User: An arginine sits among isoleucines and other charged residues on a helix of my target, a polymerase nucleotidyl transferase domain-containing protein from Spirochaetota. What does a nanobody need to bind there?

The target is: MDPAVSYFSTLLRKKLSSNLKEVMLFGSRAREDHHEGSDYDFLIILDRKNKDIIKLIREIEIDFLNKYDTVSASIIYDESEWEKRKTFPIGINILREGKKI

The starting nanobody is: QVQLVESGGGLVQAGGSLRLSCAASGITSSIIEYGWYRQAPGKERELVAGIDRSDGITYYADSVKGRFTISRDNAKNTVYLQMNSLKPEDTAVYYCAAYALGRGLKTYWGQGTQVTVSS

Backbone model:
């Protein structure tokens, strides 16, 4: 596993604990058709979504940028939002190309 | 794609106020959230504030809560940071960020605007 992906996943699990239901890598890094400067795209599925959790995730993303000098960007859904989005273009793309991390 | 241009930085005495602006252009309908970040000399970039574009829900770093206010004007595709009761510790380059949803999520960054707070 890419060390940056492992770092993100490990930090996310530590900070969110049981509130984190799933984290997936998607986009060019998951398809393996990226270039060196490509963003890391993450899907984060939560038990409960609120402003404190969103703030925490954005802090993790800036931590990632500071450590790896590469942007990460996370789509954040709770479980009910994700169930709806699975049938939309974004969800179909993530289900097709995404990797559980 | 999205372009961001910050403005409103400058030199101010401690206790003073500044208002930063960040104008977004390009495919701005895709933007779902804005953020302000800062980086002081010799320090890592840190979150300052964020705002959801649609419902306007905001969040703030503990160090600025109660002093700074993020707001947005969706008609102008502009996000603001009102900074009150400024301290020398607030001295930094301030960066605007926009999170845009398309085929995936993209983060766009501005070039930054300098804020210097003198004691």
């Amino acid at each position: 596993m890419d060390p940056a992906v492992s770092y993100f996943s490990t930090l996310l699990r530590k900070k969110l604990s049981s509130n984190l239901k799933e984290v997936m890598l998607f986009g060019s890094r998951a398809r393996e058709d990226h270039h060196e400067g490509s963003d890391y795209d993450f899907l984060i599925i939560l038990d409960r979504k609120n402003k404190d959790i969103i703030k925490l995730i954005r802090e993790i993303e800036i931590d990632f940028l500071n450590k790896y000098d590469t942007v990460s960007a996370s789509i954040i859904y709770d479980e009910s939002e994700w169930e709806k989005r699975k049938t939309f273009p974004i969800g179909i793309n993530i289900l097709r190309e995404g990797k559980k991390i | 794609q999205v372009q961001l241009v910050e403005s409103g930085g400058g030199l101010v005495q401690a206790g003073g106020s500044l208002r930063l602006s960040c104008a977004a252009s390009g495919i701005t309908s895709s933007i779902i959230e804005y953020g302000w970040y800062r980086q002081a000399p010799g320090k890592e970039r840190e979150l300052v504030a964020g705002i959801d574009r649609s419902d306007g829900i905001t969040y703030y770093a503990d160090s600025v809560k109660g002093r700074f206010t993020i707001s947005r004007d969706n008609a102008k595709n502009t996000v603001y940071l009102q900074m009150n009761s400024l301290k020398p510790e607030d001295t930094a380059v301030y960066y605007c960020a926009a999170y845009a949803l398309g085929r995936g999520l993209k983060t766009y960054w501005g070039q930054g605007t300098q804020v210097t707070v003198s004691s």

Expert: That arginine is the target's R58, and the site extends from its helix onto neighboring strands. Nanobody numbering here is sequential. All the structures and binding effects are computed, not measured, and may be mistaken.

User: The first step is E33W, in the binder's CDR1, where E33 forms a salt bridge with the target's R58. Does the variant bind more tightly?

Expert: No; predicted binding is far weaker, with no reliable placement on the target. Tryptophan removes the charge pairing, and its double ring may be too bulky here.

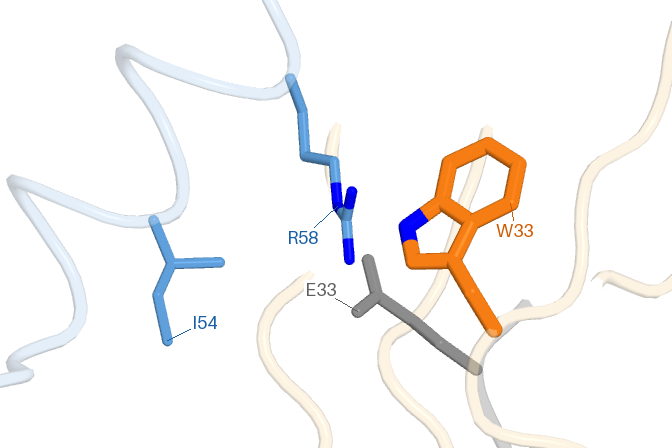
E33W near the target's I54 and R58, with the old side chain gray, the new one orange and target residues blue. Throughout, dashed lines are the polar contacts of just the one model drawn; only those that persist from model to model count as bonds in the text.

User: In CDR3, T107 grazes the target's D39, V71 and A73. Should T107E be considered a gain-of-binding variant?

Expert: No, it is predicted to lose binding heavily, and its position becomes uncertain. A carboxylate probably fits poorly beside two nonpolar residues and an aspartate.

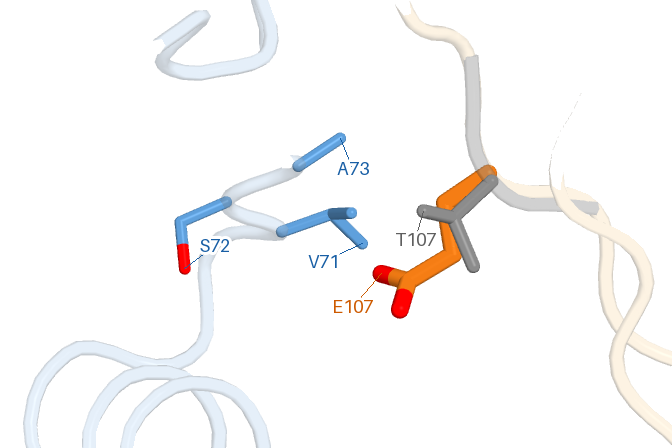
T107E overlaid on the parent's pose, with the target's V71, S72 and A73.

User: L101, also in CDR3, rests against the target's I75. Does L101W enhance binding?

Expert: No, it sharply reduces predicted binding, leaving no dependable model of the complex. Both side chains are hydrophobic, so size or shape is the likely problem.

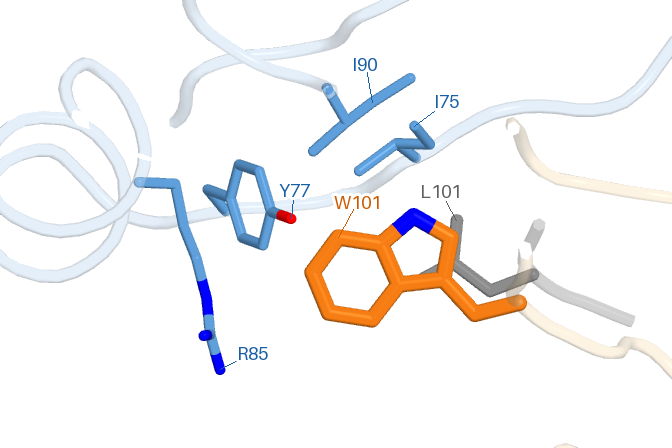
L101W with the target's I75, Y77, R85 and I90.

User: K106 in CDR3 only brushes the target's D39. What happens to binding if we go with K106N?

Expert: Nothing really; the prediction is roughly unchanged. Asparagine brushes D39 too, suggesting that the lysine's charge contributes little in this design.

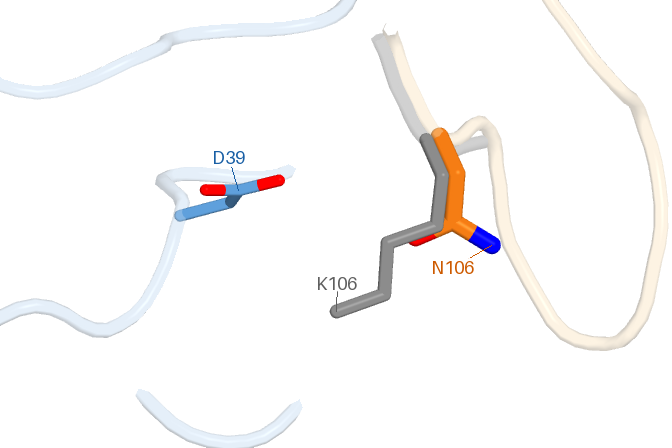
K106N beside the target's D39.

User: Y99 in CDR3 lies against the target's R58. Does Y99E bind more tightly than the parent sequence?

Expert: No; binding is expected to be much weaker, and no clear arrangement emerges. Glutamate could in principle pair with arginine, but it gives up the ring's packing surface and may be repelled by the target's nearby E61.

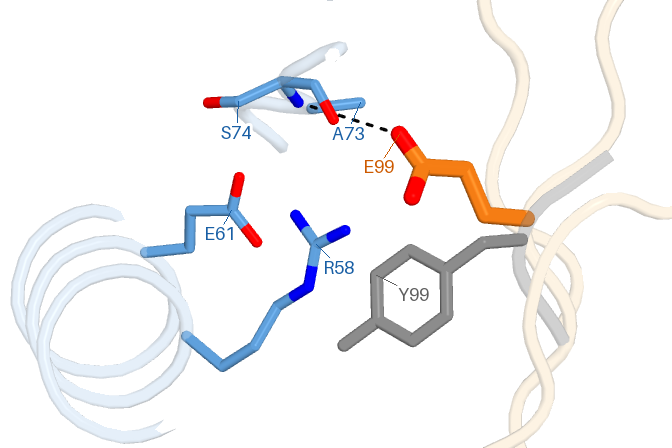
Y99E with the target's R58, E61, A73 and S74.

User: Is Y99G, which removes that side chain from R58 altogether, a gain-of-binding variant?

Expert: No, the predicted loss is large, again without a trustworthy pose. Since glycine adds no charge, the missing ring is the simplest explanation for both results.

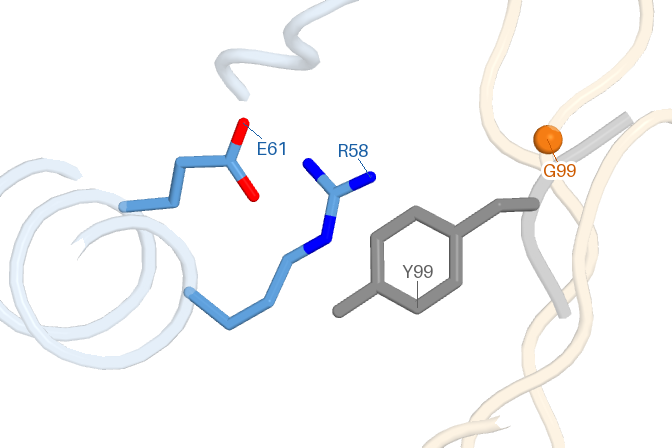
Y99G with the target's R58 and E61.

User: Does E33A, trimming the CDR1 glutamate that pairs with the target's R58, enhance binding?

Expert: No, it greatly reduces modelled binding, and the binder finds no definite position. A methyl group probably leaves R58 with neither a charge partner nor a surface to lean on.

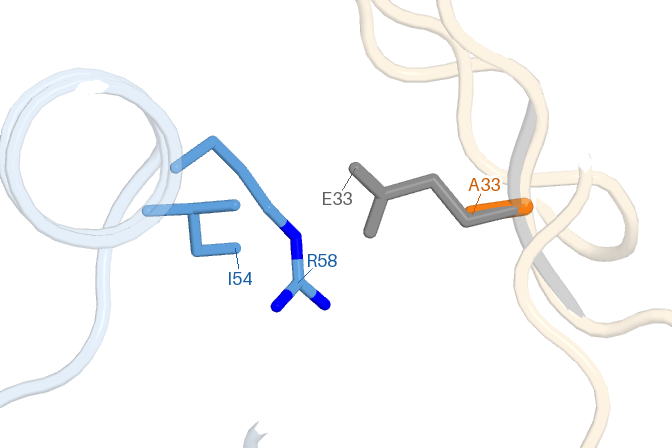
E33A overlaid on the parent's pose, with the target's I54 and R58.

User: What happens with E33D, which keeps the charge of that salt bridge to R58?

Expert: Predicted binding gets much weaker, and the pose is unresolved. Aspartate is one carbon shorter, so reach appears to matter; charge alone is not enough.

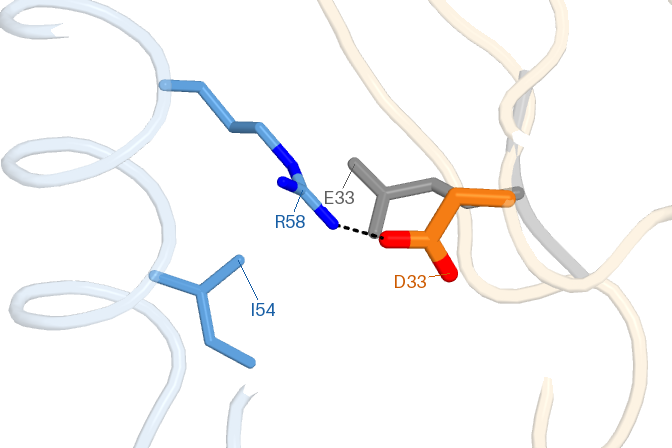
E33D with the target's I54 and R58.

User: T58, in the binder's CDR2, makes only glancing contact with the target's K51. Does T58W bind more tightly?

Expert: No; it is predicted to bind far less well, with no settled placement. So faint a contact hardly explains that, though tryptophan may crowd the helix or disturb CDR2.

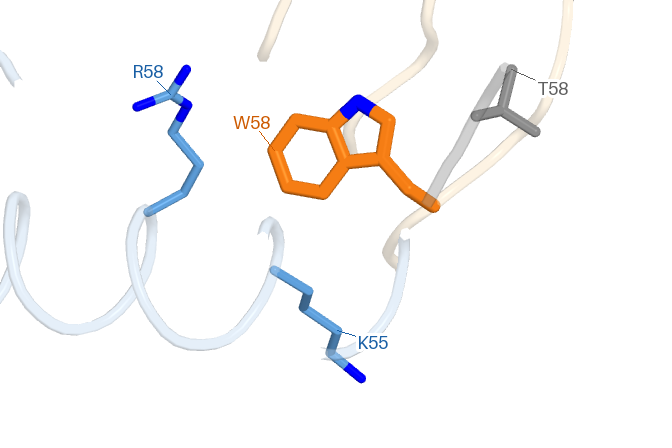
T58W with the target's K55 and R58.

User: R53 in CDR2 has no consistent contact with the target. Should R53Y be considered a gain-of-binding variant?

Expert: Yes, it gains predicted binding and becomes the parent sequence. Y53 has no consistent contact either, but the binder's Y99 gains a hydrogen bond to the target's E61 and packs against A73. The effect looks indirect, perhaps through loop shape or less positive charge facing a helix rich in lysine and arginine.

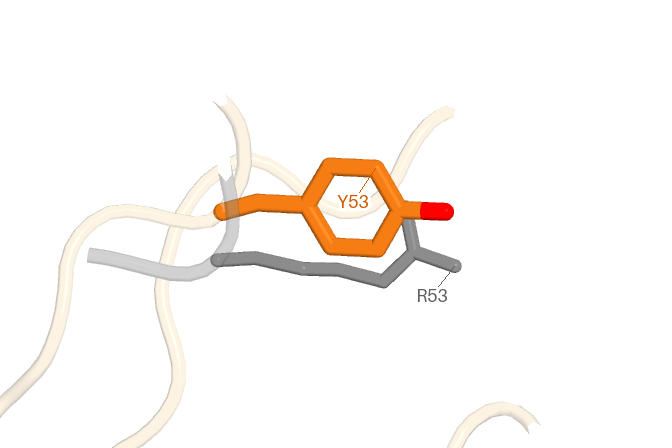
R53Y, with no target residue close enough to be drawn.

User: In this parent, L105 of CDR3 nestles against the target's F26, A73, S74 and I75. Does L105I enhance binding?

Expert: Yes, it enhances predicted binding, and is carried forward alongside R53Y. I105 keeps F26, A73 and I75, trading S74 for D41, and the binder's K106 forms a salt bridge with the target's D39. Y99 loses its two new contacts and the binder's Y59 comes off R58. Isoleucine's earlier branching may fit this largely nonpolar patch better.

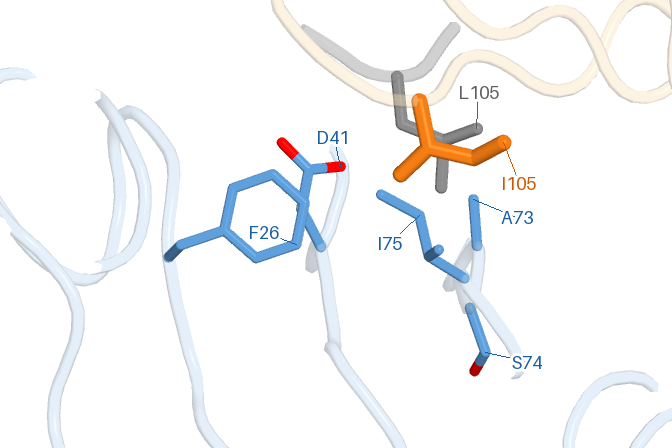
L105I with the target's F26, D41, A73, S74 and I75.

User: E33 still pairs with the target's R58. What happens if we go with E33D in this new parent?

Expert: Binding again gets far weaker in the prediction, with no credible pose. The two retained substitutions apparently do not make up for the shorter reach.

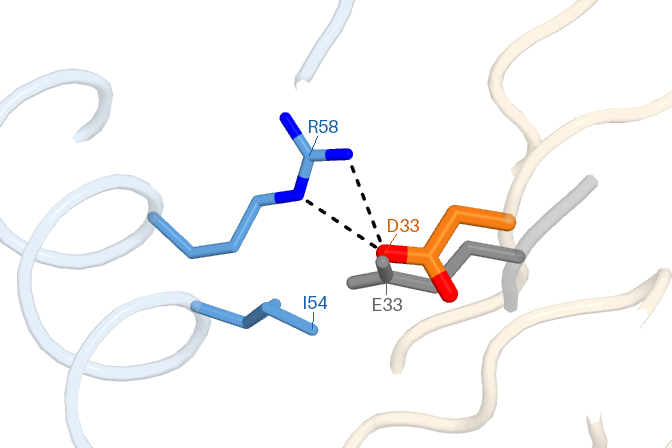
E33D in the updated parent, with the target's I54 and R58.

User: Y59 in CDR2 leans on the target's I54 and K55. Does Y59R bind more tightly than the parent sequence?

Expert: No; expected binding is much weaker, and the binder's location is unclear. Arginine likely sacrifices ring packing while bringing positive charge toward K55 and R58.

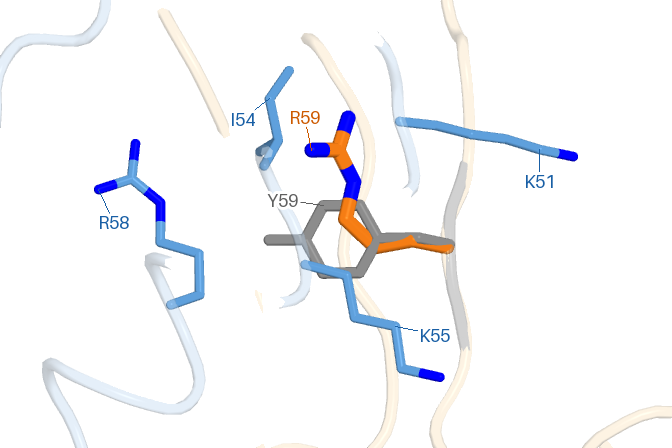
Y59R overlaid on the parent's pose, with the target's K51, I54, K55 and R58.

User: G102 in CDR3 just skims the target's I90. Is G102I a gain-of-binding variant?

Expert: No, it loses a great deal of predicted binding. I102 makes no lasting target contact. Y59 regains R58, but the binder's I57 comes off the target's K51, and its R103 loses a backbone hydrogen bond to N93. The loop may need a conformation that glycine adopts more easily.

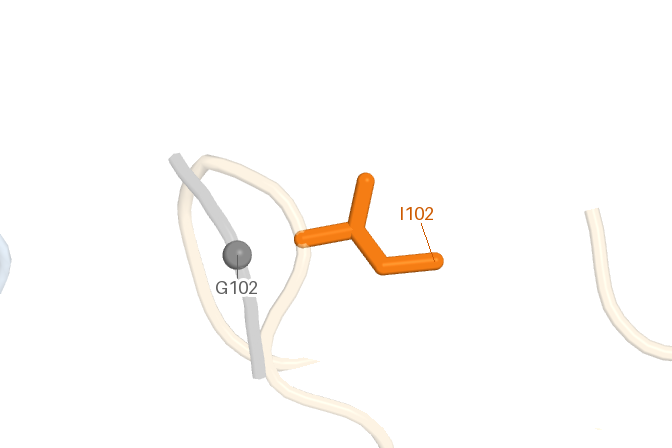
G102I with the old binder overlaid on the new pose and no target residue close enough to be drawn.

User: I105 in CDR3 sits on the target's F26, D41, A73 and I75. Does I105Q enhance binding?

Expert: No, it reduces predicted binding severely, and no convincing complex results. A polar amide is probably a poor match for a patch that accepts both leucine and isoleucine.

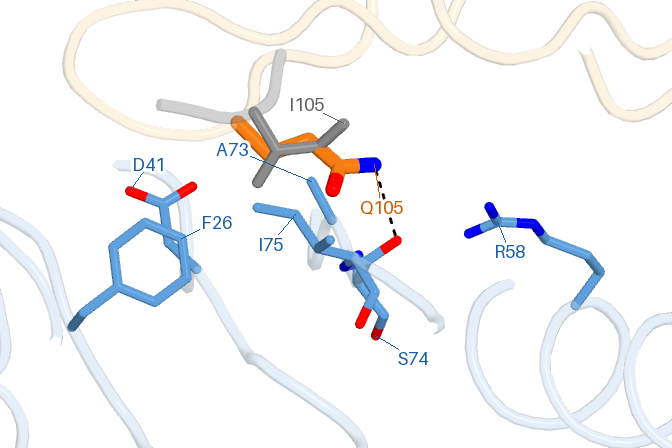
I105Q with the target's F26, D41, A73, S74 and I75.

User: Y59 covers the target's I54 and K55. What happens if we go with Y59E?

Expert: Modelled binding gets much weaker, with no secure placement, although the charge complements K55. Both charges fare badly here, which points to the ring's packing as what counts.

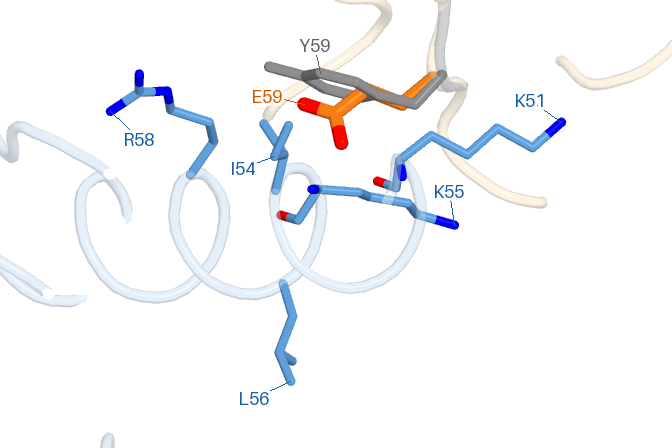
Y59E overlaid on the parent's pose, with the target's K51, I54, K55 and R58.

User: T107 in CDR3 now lightly touches the target's V71, S72 and A73. Does T107V bind more tightly than the parent sequence?

Expert: Yes, it is predicted to bind more tightly, and joins R53Y/L105I in the parent. V107 packs against A73. Swapping a hydroxyl for a methyl keeps the shape and likely suits this nonpolar spot, consistent with glutamate's poor showing.

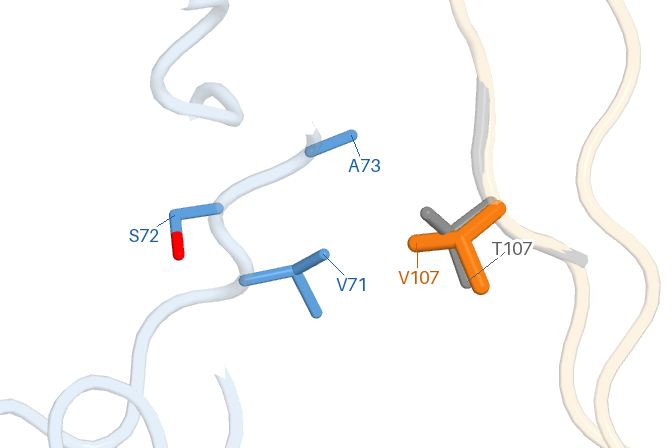
T107V with the target's V71, S72 and A73.

User: Should E33Y, replacing the CDR1 salt bridge partner of the target's R58, be considered a gain-of-binding variant?

Expert: No, predicted binding is about neutral, so the parent keeps E33. Y33 packs against R58, while the binder's D52 takes over the salt bridge. The binder's D55 also pairs with the target's K49, and I57 meets I54, but the K106–D39 and V107–A73 contacts disappear. These changes may cancel out. Position 33 thus seems to need a side chain that reaches R58 without tryptophan's bulk, though tryptophan was tried in an earlier parent.

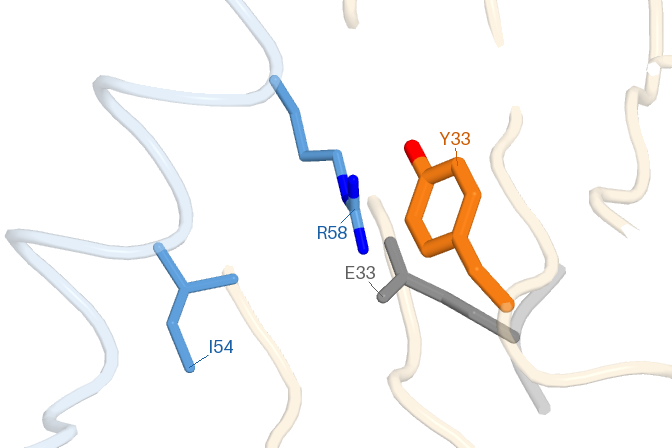
E33Y with the target's I54 and R58.

User: R103 in CDR3 hydrogen-bonds through its backbone to the target's N93. Does R103L enhance binding?

Expert: No, predicted binding is essentially unaltered, and the parent stays as it is. L103 keeps that bond and adds packing against the target's P89, while the binder's K65 no longer sits close to the like-charged K55. A backbone contact probably depends little on the side chain.

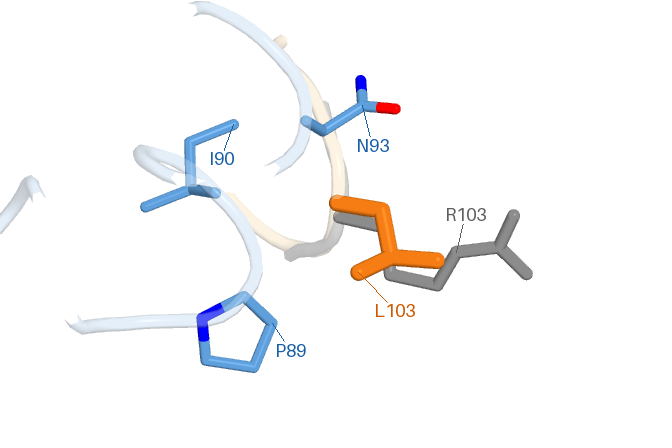
R103L with the target's P89, I90 and N93.

User: Which design comes out best, and what does this target want?

Expert: The best is R53Y/L105I/T107V, with a confidently modelled interface and far better predicted binding than the start: QVQLVESGGGLVQAGGSLRLSCAASGITSSIIEYGWYRQAPGKERELVAGIDYSDGITYYADSVKGRFTISRDNAKNTVYLQMNSLKPEDTAVYYCAAYALGRGIKVYWGQGTQVTVSS

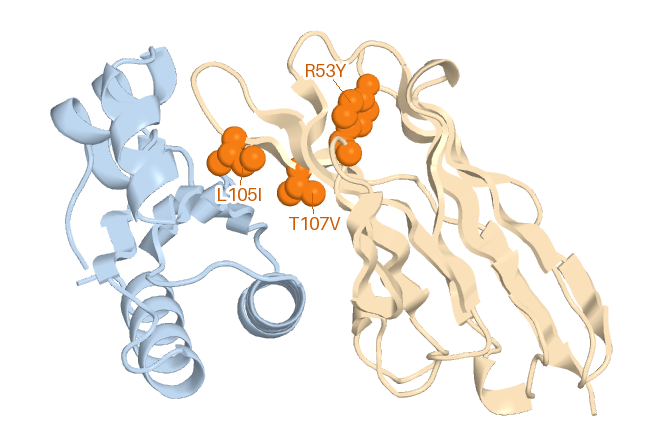
The final complex, with the target pale blue, the binder pale orange and the side chains changed by R53Y/L105I/T107V as orange spheres.

On the target's helix, the predictions favor flanking R58 with the binder's Y99, which also hydrogen-bonds to E61, and with glutamate, or comparably tyrosine, at 33. They favor a tyrosine at 59 over the target's I54 and K55. The framework adds contacts that no step tests: Y37, R45 and W109 gather around the target's I62, and D62 pairs with its K55.

On the strands, they favor modestly sized hydrophobic side chains from CDR3: leucine at 101 against I75 and I90, isoleucine at 105 against F26, A73 and I75, and valine at 107 against A73. Glycine is preferred to isoleucine at 102, and tyrosine to arginine at 53, while 103 and 106 each tolerate the substitution tried.

They argue against tryptophan at 33, 58 or 101, short side chains at 33, replacing the rings at 59 or 99, and glutamine at 105 or glutamate at 107. Despite its many charges, this site appears to reward close-fitting packing more than added charge.